The target was a bacterial DUF6471 domain-containing protein.

Target sequence: MKTKARQFIKSELAKQDINYVKLSKLMIDKGYNENPDTIRTKIHRGSFSFAFLLEVCDSLNINIVCLEKL

Starting minibinder sequence: SLLEELEKRLKKAVKSKGGKYVLAEVFKSLAIILFLYGDASDEEIDEMADEAEDFYIKKLKKKGKDNYIEELKEVTKKAKDIIKEMLKEA

All structures and effects on binding described here were computed, and none was measured in an experiment.

With S29A in place, predicted binding was about the same as for the starting design, which remained the parent. In the binder's second helix, S29 had rested against target F50, whereas alanine only grazed target F50 and L54. The serine hydroxyl apparently contributed little.

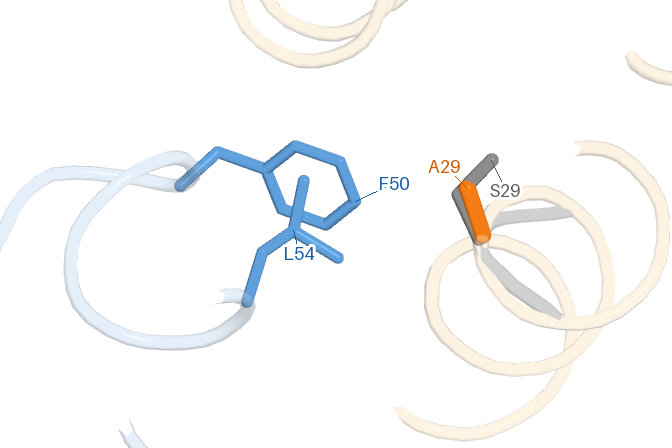
S29A is shown beside target F50 and L54, with the old side chain in gray, the new one in orange and target residues in blue. The close-ups each come from a single predicted structure, whose polar contacts are dashed; the description keeps to bonds found in a majority of the models.

The A31T variant was also predicted to bind about as well as the parent. Binder A31, in the second helix, lay just within reach of target I64 and L67, and the larger, branched threonine settled against both. The closer contact brought no evident benefit, and alanine was retained.

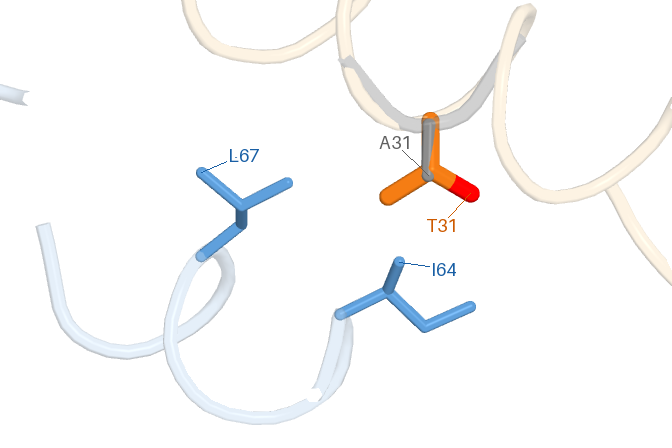
A31T is shown with target I64 and L67.

The M48W variant was a far worse binder than the parent in the predictions. From the third helix, M48 had touched target M1 and F50, but tryptophan kept only F50. Binder S29 and A52 also lost contact with F50, and binder L36 with target L67. A rigid indole probably fitted poorly where flexible methionine had shared the space around target F50.

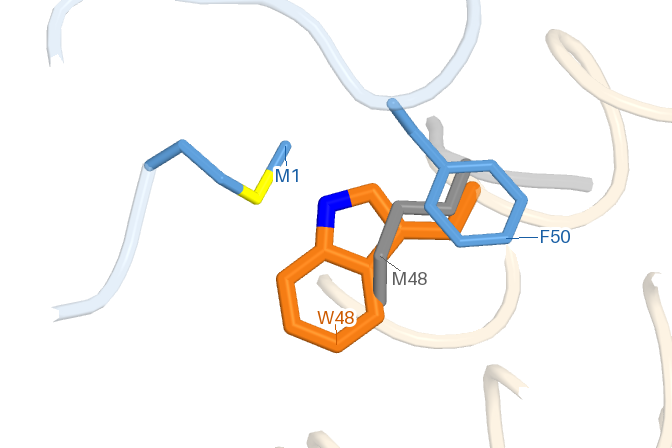
M48W is shown with target M1 and F50.

The A31F+L36G change seemed to hurt predicted binding severely. In the second helix, L36 had lain against target K4, A5, F8, L67 and L70, while glycine merely brushed target M1 and K4. The new F31 found no stable partner, and binder F35 came away from target L67 and E68. Removal of the leucine side chain was a plausible cause, although neither substitution was tested alone.

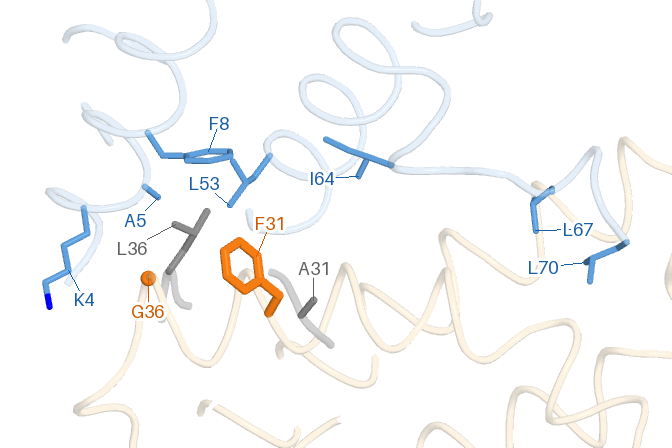
A31F+L36G is shown with target K4, A5, F8, L53, I64, L67 and L70.

Introduced into the parent, Y37W+E44V produced a large loss in predicted binding. At binder loop position 37, tryptophan kept the tyrosine's contacts with target M1, A5, F50 and L53 and added F48. In the third helix, valine gave up the contact of E44 with target M1. The binder also shifted on the target, separating its S29 from target F50 and its F35 from target L67 and L67's neighbor E68. That displacement may have outweighed the added contact.

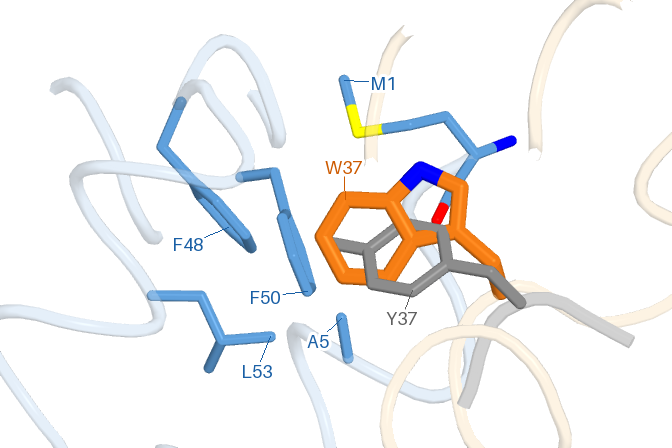
Y37W is shown with target M1, A5, F48, F50 and L53.

The computed affinity of L3N+E51L+F55I+Y56V trailed far behind that of the parent. In the first helix, L3 had touched target E68. In the third, E51 had hydrogen-bonded to the backbone of target F50 and A51, F55 had covered target Y32, L54 and E55, and Y56 had skimmed target L54. The variant could not be placed reliably on the target, so its contacts were unknown. A leucine side chain cannot form the glutamate's hydrogen bonds, but any of the substitutions could have contributed.

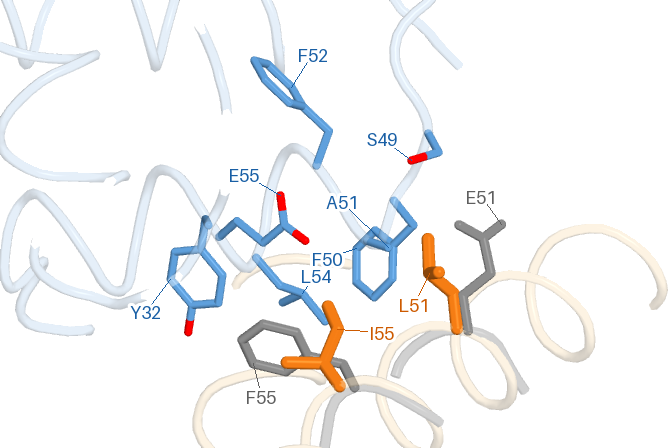
E51L and F55I, overlaid on the parent's pose, are shown with target Y32, S49, F50, A51, F52, L54 and E55.

With L3V+L36M in place, predicted binding was weaker than for the parent. V3 still met target E68, and M36 still met target K4, A5 and F8, but the methionine no longer engaged L67 or L70. Among other rearrangements, binder F27 left target I64 and binder A52 left target F50. Conserving hydrophobic character was apparently not enough when the side chains changed shape.

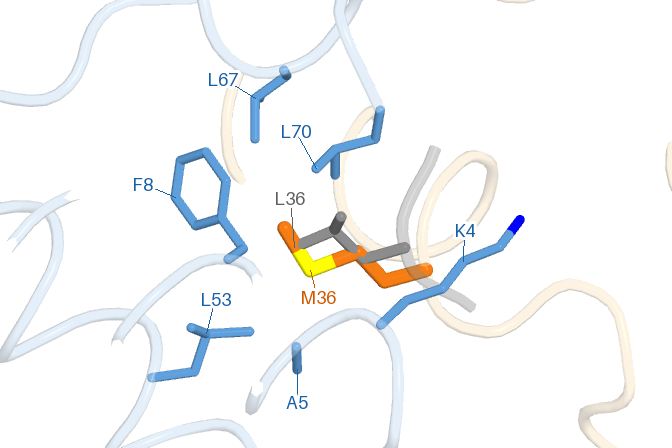
L36M is shown with target K4, A5, F8, L53, L67 and L70.

The K28F variant was predicted to bind the target better and became the new parent. From the second helix, lysine had contacted only target I64, whereas phenylalanine spread across C57, I62, N63, I64 and L67. Nearby, binder L3 gained target I64, I32 gained target L67 as L36 lost it, and F35 exchanged target E68 for L70. An aromatic ring probably suited this largely nonpolar patch better than a flexible, charged side chain.

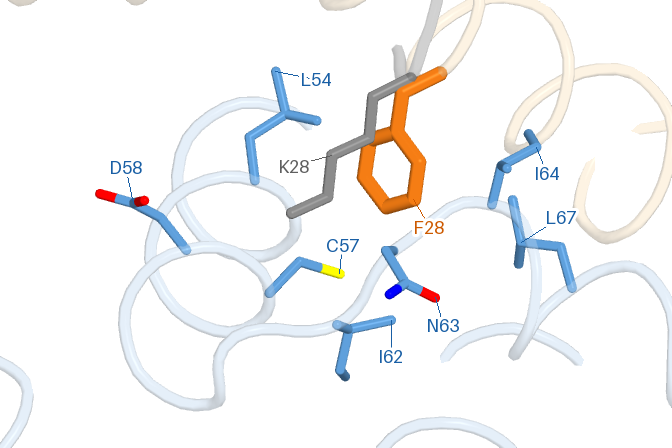
K28F is shown with target L54, C57, D58, I62, N63, I64 and L67.

The E51W variant was modelled as a far worse binder than this parent. Tryptophan leaned on target A51, but lost both the packing against target F50 and the hydrogen bonds to the backbone of F50 and A51. Glutamate can accept hydrogen bonds from backbone NH groups, while indole has no comparable acceptor, which likely explained much of the loss.

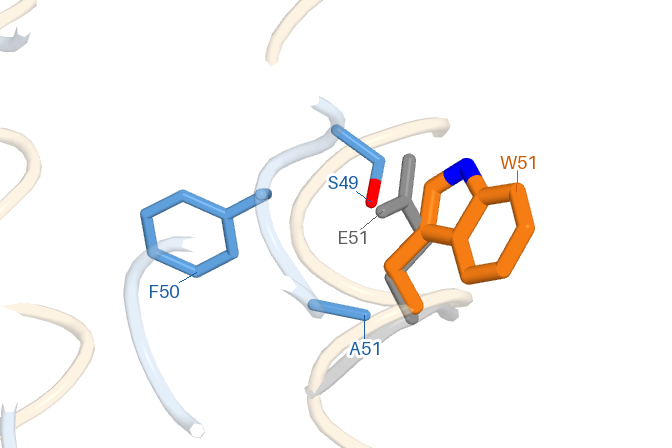
E51W is shown with target S49, F50 and A51.

The L3G+F27T change appeared to weaken predicted binding. Glycine nearly eliminated the contacts of L3 with target I64 and E68, while T27, in the second helix, still touched I64 as phenylalanine had. Binder S1 gained a hydrogen bond to target E68, but binder K62 lost one to the backbone of target K30. Thinner nonpolar cover over target I64, or the low helix propensity of glycine, could have been responsible.

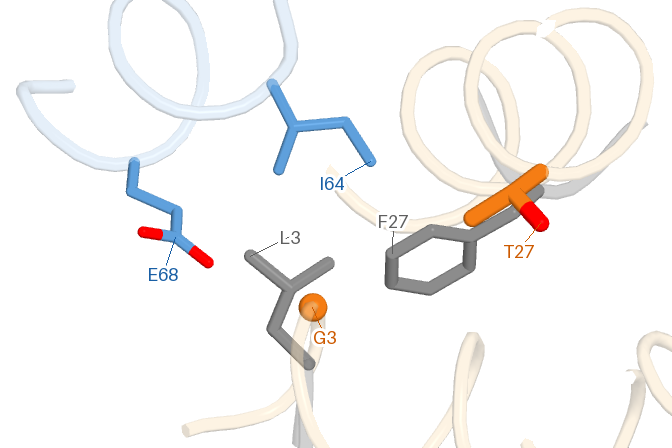
L3G+F27T is shown with target I64 and E68.

Introduced into the parent, E4R+I32L+E51Q+E74K produced a gain in predicted binding, and all four substitutions were carried forward. In the second helix, I32 had touched target F50 and L67, and leucine reached L53 and C57 as well. Q51 no longer packed against target F50 but preserved the backbone hydrogen bonds to F50 and A51, suggesting that a neutral amide could serve there. Binder positions 4 and 74, in the first and fourth helices, had no lasting target contact before or after. A better fit of leucine was a reasonable explanation, but its effect was not isolated.

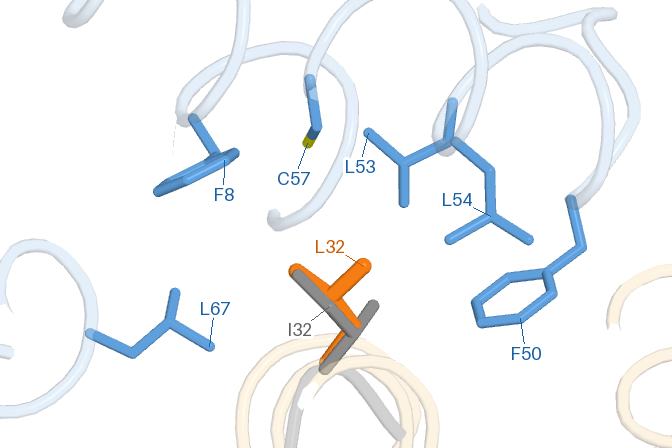
I32L is shown with target F8, F50, L53, L54, C57 and L67.

The predicted affinity of F28A+S29T fell below that of the new parent. A28 retained target I64 but could not reach C57, I62, N63 or L67, while T29 met target F50 as serine had. Binder F27, L32 and F35 also lost target I64, L53 and L67, respectively. The result agreed with the earlier benefit of a ring at position 28, although threonine may have shared in the loss.

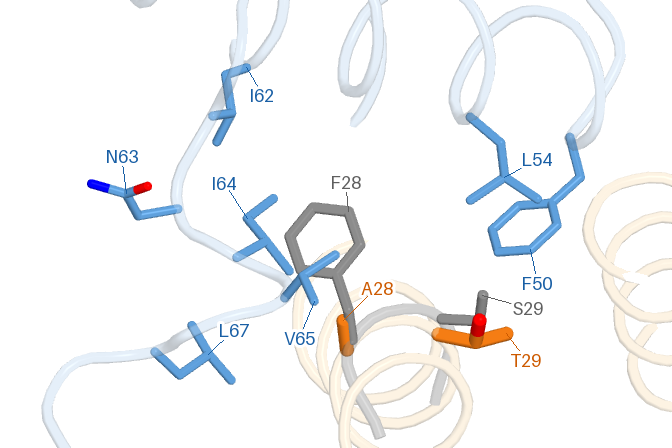
F28A+S29T is shown with target F50, L54, I62, N63, I64, V65 and L67.

With S29A introduced again, now into the current parent, predicted binding was essentially unchanged. Serine and alanine both rested against target F50, so the hydroxyl once more seemed dispensable. The substitution was not kept.

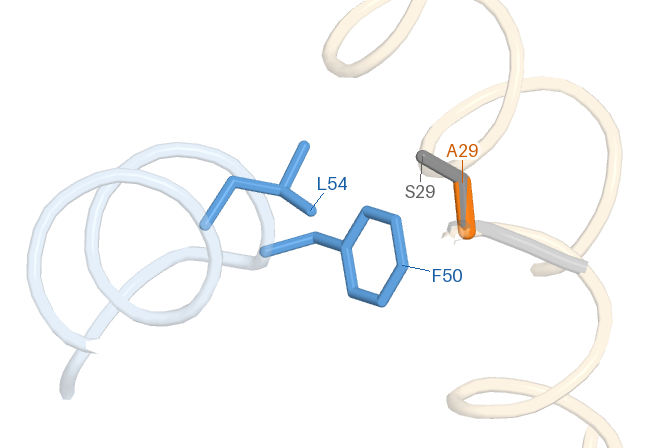
S29A is shown with target F50 and L54.

The N67G variant was expected to bind about as well as the parent and was likewise set aside. Neither asparagine nor glycine at this position in the binder's fourth helix made a persistent contact with the target, consistent with the neutral result.

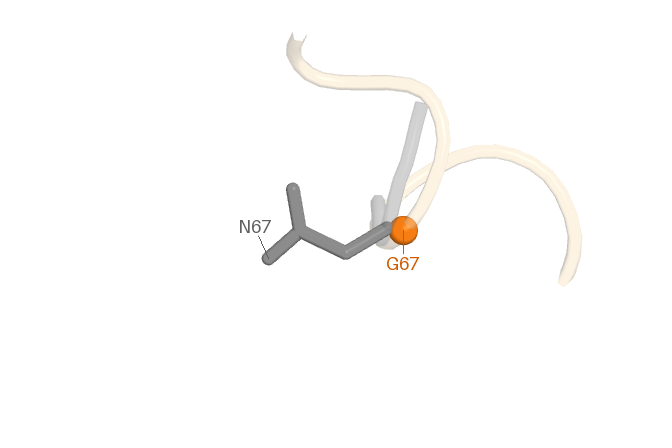
N67G is shown with no target residue near enough to be drawn.

The L36K+K62L variant was a far worse predicted binder than the parent. K36 kept the leucine's contacts with target A5 and F8 but lost K4. In the third helix, K62 had lightly touched target K30 and G31, and leucine made no stable contact. The modest contact changes did not by themselves explain so large a loss. One possibility was the cost of placing a positive charge on a nonpolar surface close to target K4.

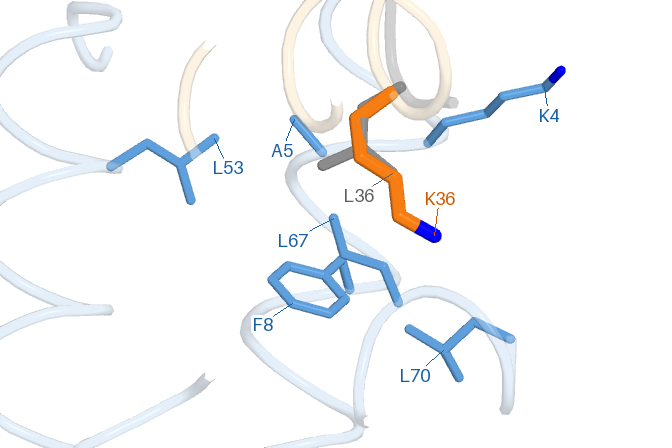
L36K is shown with target K4, A5, F8, L53, L67 and L70.

The S29Y+K62Y change seemed to help predicted binding, and both substitutions were retained. Y29 lay against target F50, as serine had, while Y62 gave up the lysine's glancing contacts with target K30 and G31. Tyrosine may have offered F50 a broader, aromatic surface, but no new partner appeared to explain the gain, and neither substitution was tested separately.

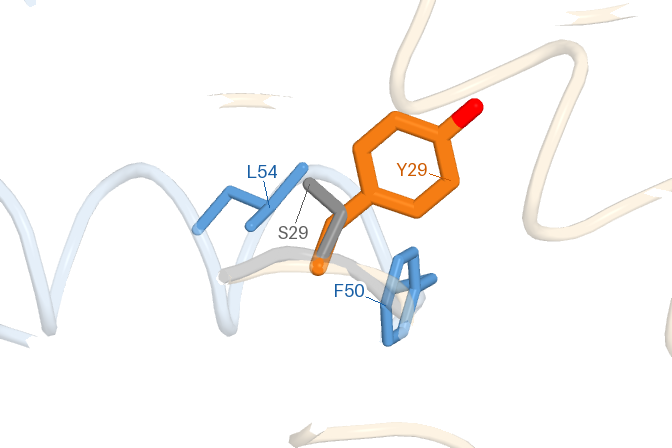
S29Y is shown with target F50 and L54.

This variant was the best design overall. It carried E4R+K28F+S29Y+I32L+E51Q+K62Y+E74K and was predicted to bind far better than the starting design, through a confidently modelled interface.

Final sequence: SLLRELEKRLKKAVKSKGGKYVLAEVFFYLALILFLYGDASDEEIDEMADQAEDFYIKKLKYKGKDNYIEELKKVTKKAKDIIKEMLKEA

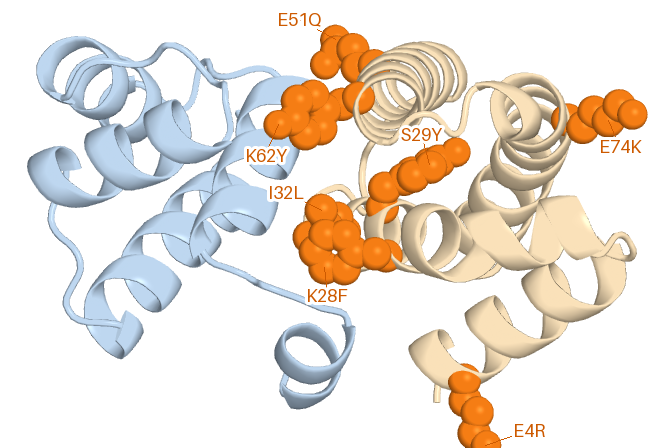
The final complex is shown with the target in pale blue, the binder in pale orange and the side chains that differ from the start as orange spheres.

Taken together, the predictions favored a binder whose second helix covered the target's nonpolar surface from F50 to I64 and L67. The clearest evidence supported phenylalanine at binder position 28, against target C57, I62, I64 and L67. Leucine at 32 and tyrosine at 29, both beside target F50, were favored only in combination with other substitutions. Binder L3, F27 and F35 completed the cover around target I64 and L67, I33, Y37, M48 and A52 surrounded target F50, and L36 met target K4, A5 and F8.

In the third helix, the predictions favored a hydrogen-bond acceptor, glutamate or glutamine, at position 51 for the backbone of target F50 and A51. Binder F55, against target Y32 and L54, and the salt bridge from binder K59 to target D58 were retained, though neither was probed alone. Tryptophan at 48 or 51 was strongly disfavored. So, with less certain attribution, were combinations that put glycine or lysine at 36 or tryptophan at 37, while those with methionine at 36 or smaller side chains at 3, 27 or 28 also lowered predicted binding.